# Designing an antibody Fv against an Enterobacteriaceae cell division inhibitor

The surface in question belongs to a cell division inhibitor protein from Enterobacteriaceae. It takes in a short helix, stretches of strand and several surrounding loops, and the binder covering it is an antibody Fv. Every structure and binding effect here is a computed estimate, and nothing has been measured.

Target sequence: MLTSQHYGTQQVIRSCVRPGMLVRHDGQTWTASANTRGKLVITSMRGSKLIRDCFVDILLDARGNALGNYEKDIKWMPTP

Starting Fv: VH: QVQLTESGPGLVAPSQSLSITCTVSGFSLTDYDVHWVRQPPGKGLEWLVVIGEDGAARYNSALKSRLSISKDNSKSQVFLKMNSLQTDDTAMYYCARYDSDYYWGQGTTLTVSS VL: DIELTQSPATLSVTPGDSVSLSCRASQSASLSLHWYQQKSHESPRLLIKYRSHLESGIPSRFSGSGSGTDFTLSINSVETEDFGMYFCQQNYQLGFTFGGGTKLEIK

Folding the sequences together gives this model.
């Protein structure tokens, strides 16, 4: 199915990545699983990784919005 | 406990270069991004630059040719340099730590006048 | 860069009035649009993050709405403490930008 396709990437500051966004890293697609005060954890079927880069590439949908299943109401998002 | 304190020369002549320093306490520069934002008297806010915990930086595109940012993690200091100052660079200059919340310094005034 | 245009430049109102402040983005800011209040000689104060989420301690008469390119800050029944400057800010795209501001002043 084409729903896994993306319409490019956009570079953002790591602290602005929300859990549920899709991230391109090391040529692979990951899901942001947590971001506590800029401590960004990305996950895939193979494991998790802490991202230390200040600038991170997120995947975009056809409208230029961030791709992924991230929470629209930020007060409901987990915080550490 | 988190504090950011800006310091600079106050008054500078046009065409000169200057440095403004942000001294931070209550957190480590290796853990957080620091931003610079300015506000001309009676006008709105203008974002200038961010320096990340890893030292990478991104600049306001309209001002990029005149700005540079650096930091000294061991001294807890962030340095903003601005070249070719003009009178319209007169403003309050703030540094701020971005997180889920913004922590702002109190600002330091720069006046560019002959 | 995403340019943010705020309107109107000035709102003159009487306490008790309800008002709406507009922020328009030149291209999508998605939901990453934030609202600040600034009173004379003070640092900016975050009111609303990510379009609609009130910061802790912010009165419920403040609310935010919109998405993409059109955003609104609403104040239901303005109080005297609400007079001051209001700025929108985006952090969706690198090269963060602020709107030019709307001054809320007593009529």
């Amino acid at each position: 199915m084409l729903t896994s396709q993306h319409y490019g990437t956009q570079q953002v500051i790591r602290s602005c990545v929300r859990p549920g966004m899709l991230v391109r890293h090391d040529g692979q697609t990951w899901t942001a699983s947590a971001n506590t005060r800029g401590k960004l954890v990305i996950t895939s079927m193979r494991g998790s990784k802490l991202i230390r880069d200040c600038f991170v590439d997120i995947l975009l949908d056809a409208r230029g919005n961030a791709l992924g299943n991230y929470e629209k109401d930020i007060k409901w998002m987990p915080t550490p | 406990q988190v504090q950011l304190t800006e310091s600079g020369p106050g008054l500078v002549a046009p065409s000169q270069s200057l440095s403004i320093t942000c001294t931070v306490s209550g957190f480590s520069l290796t853990d957080y991004d620091v931003h610079w934002v300015r506000q001309p008297p009676g006008k709105g806010l203008e974002w200038l630059v961010v320096i990340g915990e890893d030292g990478a930086a991104r600049y306001n595109s309209a001002l990029k040719s005149r700005l540079s940012i650096s930091k000294d993690n061991s001294k807890s200091q962030v340095f903003l340099k601005m070249n070719s100052l003009q009178t319209d660079d007169t403003a309050m200059y703030y540094c701020a730590r971005y997180d889920s919340d913004y922590y702002w310094g109190q600002g330091t005034t720069l006046t560019v006048s002959s | 860069d995403i340019e943010l245009t705020q309107s109107p430049a000035t709102l003159s109102v009487t306490p008790g009035d309800s008002v709406s402040l507009s922020c328009r983005a030149s291209q999508s800011a998605s939901l990453s649009l934030h609202w600040y209040q600034q009173k004379s000689h003070e640092s900016p104060r975050l009111l609303i993050k990510y379009r609609s989420h009130l910061e802790s301690g912010i009165p419920s008469r403040f609310s935010g709405s919109g998405s993409g390119t059109d955003f609104t800050l609403s104040i239901n029944s303005v109080e005297t403490e609400d007079f001051g400057m209001y700025f929108c800010q985006q952090n969706y795209q690198l090269g963060f930008t602020f709107g030019g501001g709307t001054k809320l002043e007593i009529k």

Numbering runs sequentially along each chain. Binder residues carry VH or VL, and unprefixed residues belong to the target. Each round is compared with the working design, meaning the best so far. Initially that is the starting Fv, which the model cannot place reliably on the target.

## The CDRs facing the helix and strands

Round 1 combines VH Ala56 to Val in CDR-H2 with VL Ser30 to Thr in CDR-L1. Our model estimates that the pair diminishes binding. Each mutation adds bulk and a branch near the backbone, but with no dependable pose before or after, contacts cannot explain the decline. Both are dropped.

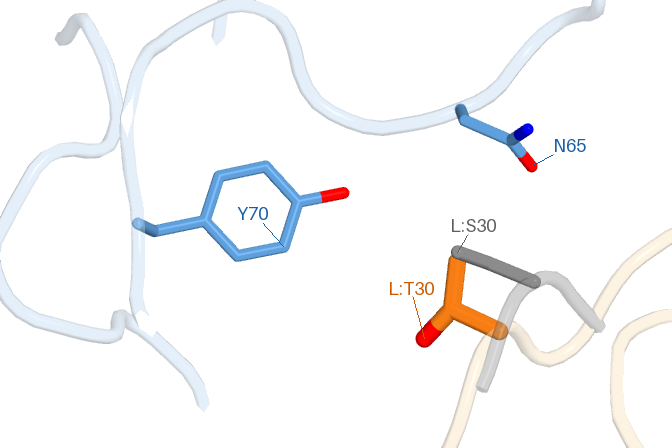
VL Ser30 to Thr near Asn65 and Tyr70, with the old side chain gray, the new one orange and target residues blue. Only one of the repeated predictions is pictured each time, with dashes for its possible hydrogen bonds; some don't hold up in repeat predictions, and the text doesn't count them.

Round 2 tries VH Tyr98 to Phe in CDR-H3: a probable wash. The variant does have a pose, in which the backbone of VH Phe98 hydrogen-bonds to Ser15 in the target's helix. That bond needs no ring hydroxyl. The starting Fv remains the working design.

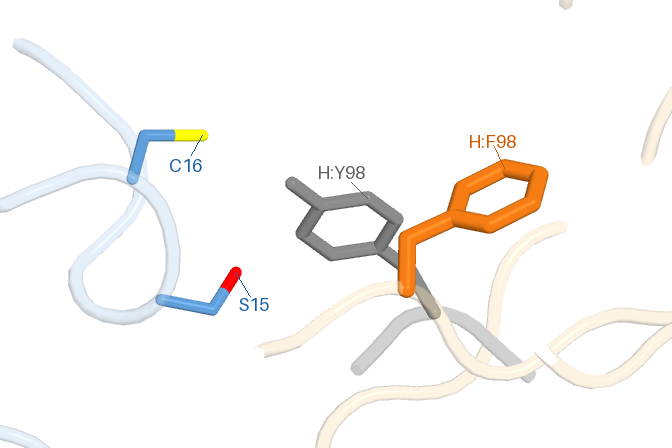
VH Tyr98 to Phe beside Ser15 and Cys16.

In round 3, with VL Leu94 to Pro in CDR-L3, the binder is predicted to hold the target more firmly. Where the pose was uncertain, the proline now rests against Gln11, Val12, Ile13 and Phe55. Its nonpolar ring suits this largely hydrophobic strand surface, and its rigidity may help settle the loop in this sequence. It joins the working design.

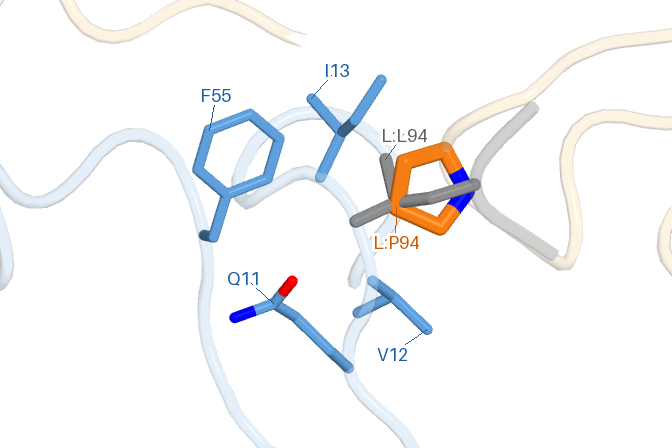
VL Leu94 to Pro with Gln11, Val12, Ile13 and Phe55.

Round 4 changes VL Tyr92 to Ile, also in CDR-L3, and the model estimates a large loss of binding. The tyrosine lies against Gln10, Ile58 and Asn65, bonding through its backbone to Gln10 and through its hydroxyl to the backbones of Gly64 and Ala66. With isoleucine the pose becomes unreliable, plausibly because a short, branched side chain cannot bridge strand and loop. Tyrosine stays.

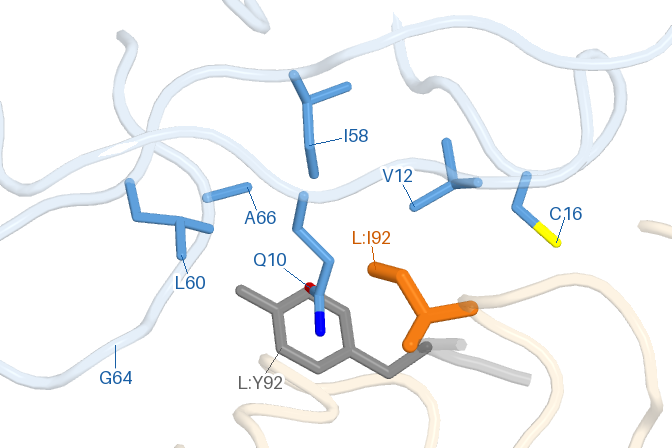
VL Tyr92 to Ile near Gln10, Ile58, Gly64 and Ala66.

## CDR-H2 and CDR-L2 against the charged loops

Round 5 tests VH Gly52 to Asn in CDR-H2: a probable impairment. The glycine only grazes Cys54, and the asparagine variant has no trustworthy pose. There may be little room for a side chain, or the loop may need a backbone shape that glycine adopts easily. The mutation is discarded.

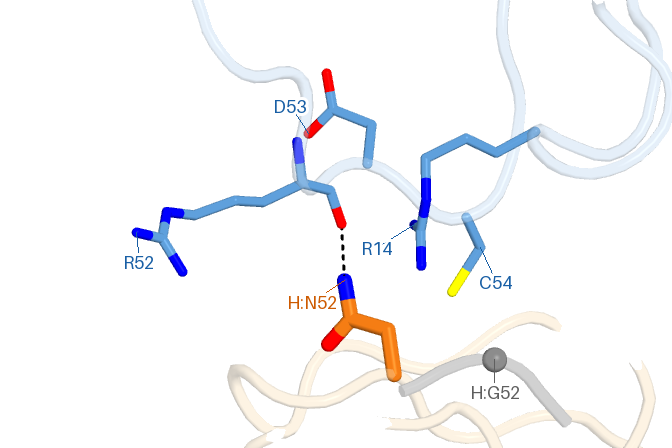
VH Gly52 to Asn near Arg14, Arg52, Asp53 and Cys54.

In round 6, with VL Ser52 to Asp in CDR-L2, the binder is expected to hold the target far less firmly. The serine hydrogen-bonds to Asp73, whereas the variant cannot be placed with confidence. The likely trouble is replacing a hydrogen-bond donor with a negative charge next to another negative charge. Serine is retained.

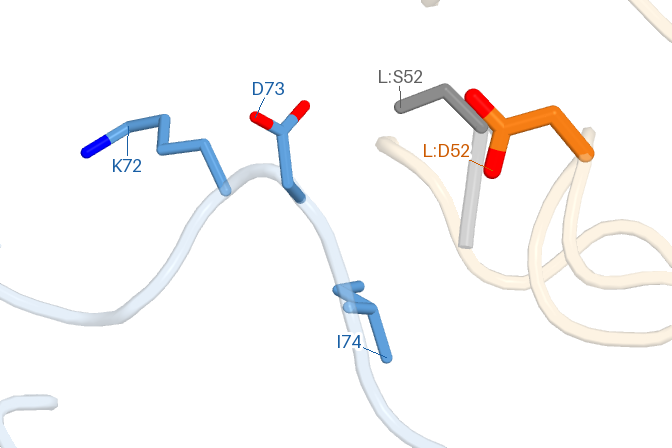
VL Ser52 to Asp beside Lys72, Asp73 and Ile74.

Round 7 takes VL Tyr50 to His in the same loop, which our model estimates sharply diminishes binding. The tyrosine lies against Arg18, and aromatic rings are good partners for arginine. Histidine's smaller, more polar ring probably serves less well, though no reliable pose survives to show it. Tyrosine stays.

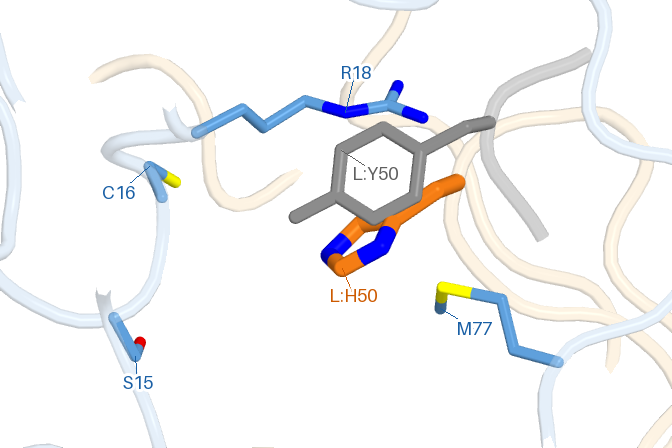
VL Tyr50 to His near Ser15, Cys16 and Arg18.

Round 8 brings VH Glu53 to Gln in CDR-H2: a probable improvement. The glutamate forms a salt bridge with Arg14. Glutamine gives that up but still touches Arg14, leans on Arg52, and hydrogen-bonds to Arg52 and the backbone of Gly38. An amide can donate as well as accept, which may explain why it suits a site offering backbone partners. Elsewhere, VH Val50 gains contact with Phe55, while VH Asp33 loses a hydrogen bond to Ser15. The glutamine is carried forward.

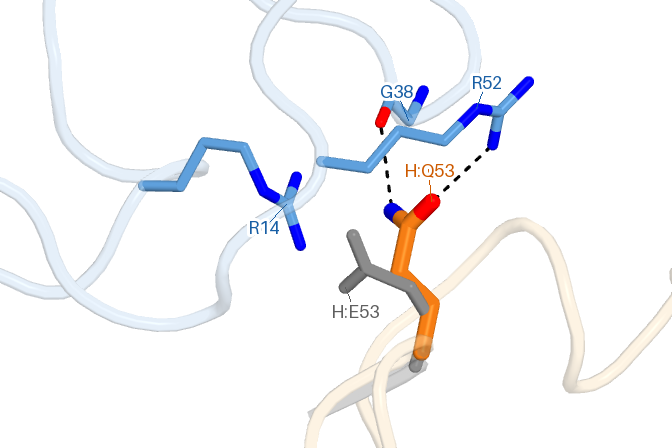
VH Glu53 to Gln among Arg14, Gly38 and Arg52.

In round 9, with VH Gly52 to Glu, the modelled hold on the target is much weaker. The light touch on Cys54 again gives way to an uncertain pose. Both asparagine and glutamate fare poorly here, suggesting a limit on space or backbone shape, and nearby Asp53 may also repel the acid. Glycine remains.

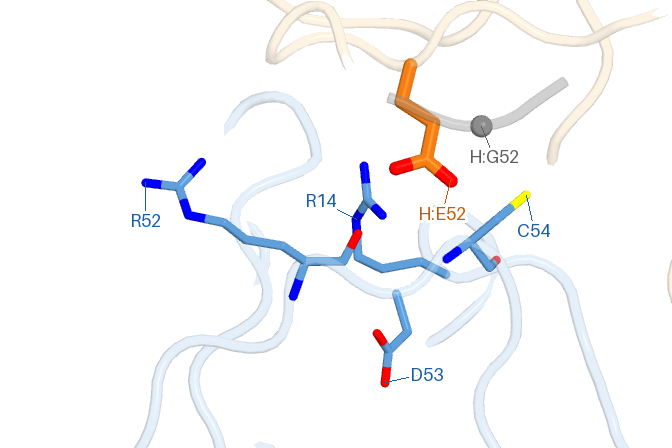
VH Gly52 to Glu near Arg14, Arg52, Asp53 and Cys54.

Round 10 puts in VL Tyr50 to Trp, and the model estimates essentially no change in binding. Tryptophan keeps the Arg18 contact and extends to Cys16 and Met21 without a net benefit. Taken with the histidine result, this suggests that a broad aromatic face is what counts. The working design keeps tyrosine.

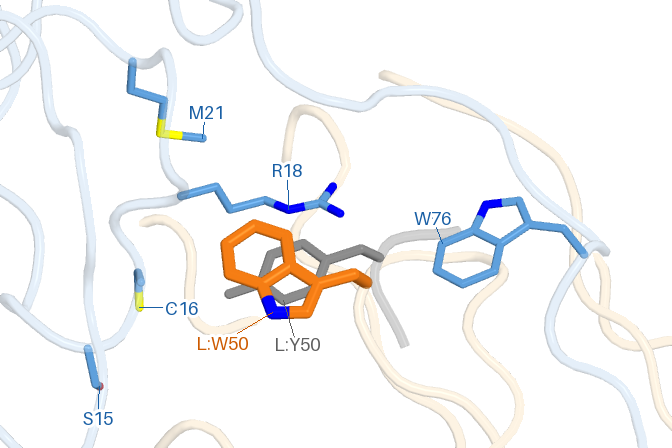
VL Tyr50 to Trp with Cys16, Arg18 and Met21.

Round 11 swaps VL Arg51 to Lys in CDR-L2: a probable impairment. Arginine makes a salt bridge with Asp73 and a hydrogen bond to the Lys72 backbone, while lysine only brushes those residues. The charge is the same, so arginine's reach and forked donor group seem to matter. VL Tyr92 also shifts, gaining Val12 but losing its backbone bond to Gln10 and its contact with Asn65. Arginine stays.

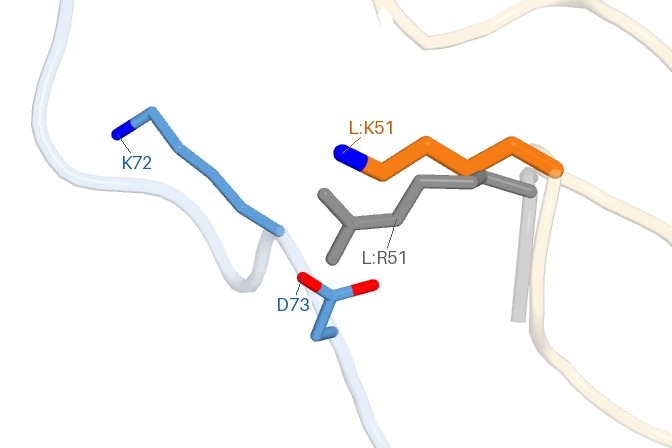
VL Arg51 to Lys beside Lys72 and Asp73.

## The CDR3 loops over the helix and strands

In round 12, with VH Tyr98 to Phe and VL Pro94 to Leu together, the binder is predicted to hold the target more firmly. VH Phe98 keeps the backbone bond to Ser15, and VL Leu94 covers the same residues as proline: Gln11, Val12, Ile13 and Phe55. VL Gln93 loses its hydrogen bond and packing with Gln10, so the contacts do not explain the gain.

Neither mutation is tested alone on this background, and neither can take the credit. Both are carried forward, which undoes round 3 and shows that a position's preference may depend on the rest of the sequence.

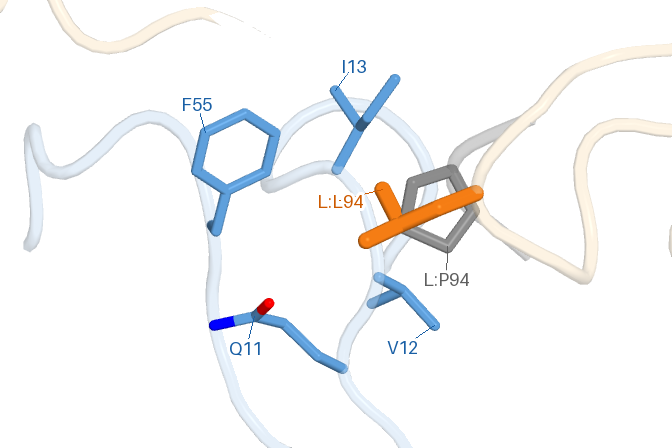
VL Pro94 to Leu with Gln11, Val12, Ile13 and Phe55.

## CDR-L1 and the loop around Asn65

Round 13 tries VL Ser30 to Thr on its own, and our model estimates that binding is about unchanged. Both side chains sit against Asn65, but threonine lacks serine's hydrogen bond to Tyr70. That bond appears dispensable at this stage. Serine is kept.

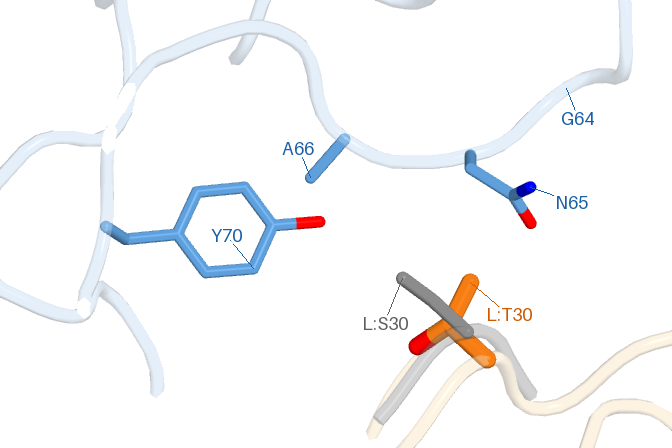
VL Ser30 to Thr near Gly64, Asn65, Ala66 and Tyr70.

Round 14 tests VL Ser28 to Leu: a probable wash. A hydrogen bond to Asn65 becomes simple packing against it, and VL Phe96 loses contact with Cys16. This polar loop seems to tolerate a hydrophobic neighbor without rewarding it, and the mutation is not adopted.

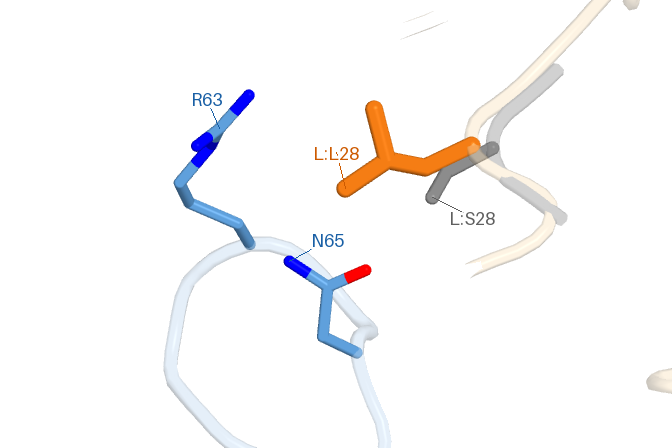
VL Ser28 to Leu beside Arg63 and Asn65.

In round 15, with VL Ser28 to Glu, the computed hold on the target is firmer. Glutamate preserves the Asn65 hydrogen bond and adds a salt bridge with Arg63, which neither serine nor leucine can offer. VL Ser30 also trades its packing against Asn65 for packing against Tyr70, and its backbone now bonds to Arg18 and Asn65. The charge pairing and this rearrangement plausibly both help. The glutamate enters the working design.

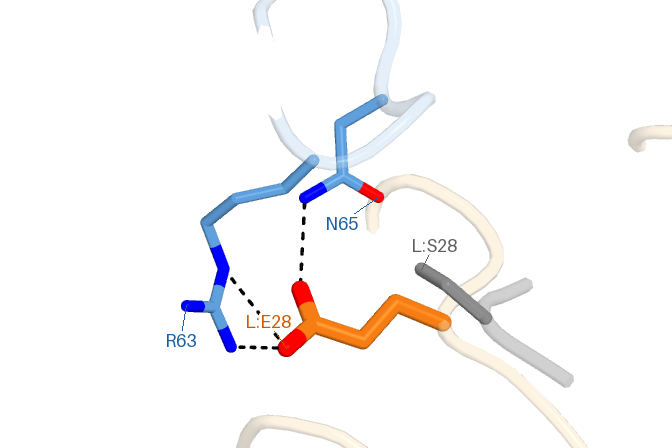
VL Ser28 to Glu beside Arg63 and Asn65.

## Strands and neighboring loops under CDR-L3, CDR-L1 and CDR-H2

Round 16 changes VL Leu94 to Ser, and the model estimates that binding falls steeply. Serine touches Gln11 and Phe55 and forms a backbone-to-backbone bond with Gln11, but it loses Val12 and Ile13. Leucine and proline both cover those residues, so the missing hydrophobic contact is the likely cost.

Elsewhere, VH Asp99 loses its bond to the Arg37 backbone, and VL Ser30 its backbone bonds to Arg18 and Asn65. New contacts from VH Gln53 to Arg14, VL Leu31 to Tyr70 and VL Arg51 to the Lys72 backbone do not compensate. Leucine stays.

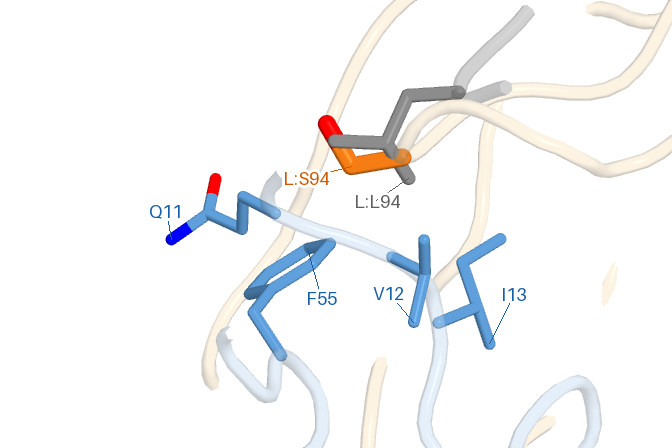
VL Leu94 to Ser with Gln11, Val12, Ile13 and Phe55.

Round 17 pairs VL Glu28 to Ser with VL Tyr92 to Phe: a probable impairment. The serine still bonds to Asn65, but the Arg63 salt bridge is gone. Phenylalanine keeps the backbone bond to Gln10 and touches Ile58, yet without a hydroxyl it merely rests against Gly64 and Ala66. The VH Asp99 and VL Ser30 bonds lost in round 16 disappear here too. Undoing round 15 could account for the decline by itself, so the hydroxyl's value remains uncertain. Neither mutation is kept.

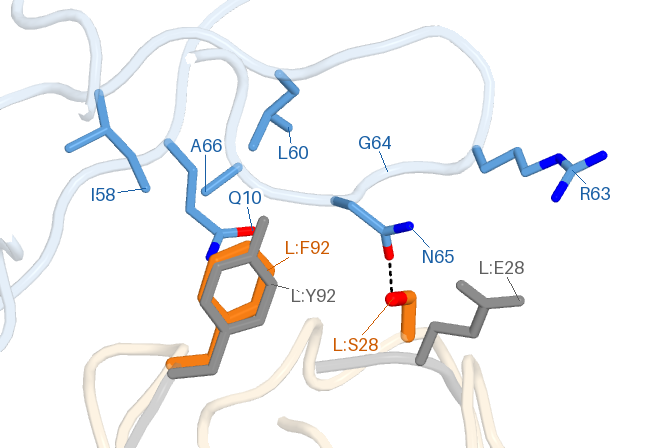
VL Tyr92 to Phe and VL Glu28 to Ser near Gln10, Ile58, Arg63, Gly64, Asn65 and Ala66.

In round 18, with VH Gln53 to Tyr, the binder is predicted to hold the target much less firmly. Glutamine hydrogen-bonds to Arg52 and the Gly38 backbone, while the tyrosine variant has no dependable pose. A bulky ring probably fits poorly where slimmer glutamate and glutamine can sit. Glutamine remains.

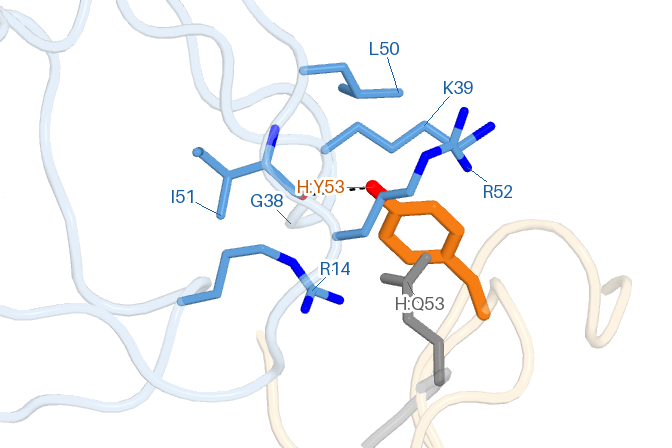
VH Gln53 to Tyr near Arg14, Gly38 and Arg52.

## The resulting interface

The best design overall is the one from round 15, with a confidently modelled interface and far better predicted binding than the start. It differs from the starting Fv by VH Glu53 to Gln, VH Tyr98 to Phe and VL Ser28 to Glu.

Final Fv: VH: QVQLTESGPGLVAPSQSLSITCTVSGFSLTDYDVHWVRQPPGKGLEWLVVIGQDGAARYNSALKSRLSISKDNSKSQVFLKMNSLQTDDTAMYYCARFDSDYYWGQGTTLTVSS VL: DIELTQSPATLSVTPGDSVSLSCRASQEASLSLHWYQQKSHESPRLLIKYRSHLESGIPSRFSGSGSGTDFTLSINSVETEDFGMYFCQQNYQLGFTFGGGTKLEIK

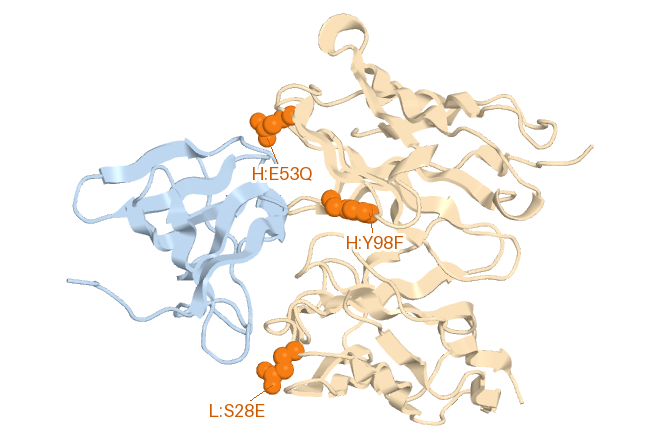
The final complex, with the target pale blue, the binder pale orange and side chains that differ from the start as orange spheres.

## What this target wants from a binder

On the strands, the predictions favor a nonpolar side chain at VL 94 covering Val12, Ile13 and Phe55, with leucine in the best design. They favor tyrosine at VL 92, reaching from Gln10 to the loop around Asn65. VH Val50 and VL Phe96 add hydrophobic contact but are never varied, and VH Phe98 meets Ser15 through its backbone.

The target's arginines take different partners: glutamate at VL 28 for Arg63, a broad aromatic ring at VL 50 for Arg18, and glutamine at VH 53 for Arg52 and the Gly38 backbone. VH Asp31 and VH Asp33, also never varied, form salt bridges with Arg52 and Arg14 respectively.

The predictions also favor keeping VH Gly52, along with VL Arg51 and VL Ser52, although the latter pair's earlier bonds to Asp73 are absent from the final model. They argue against a negative charge facing Asp73, lysine at VL 51, histidine at VL 50, isoleucine at VL 92, serine at VL 94, and crowding CDR-H2 at VH 52 or VH 53.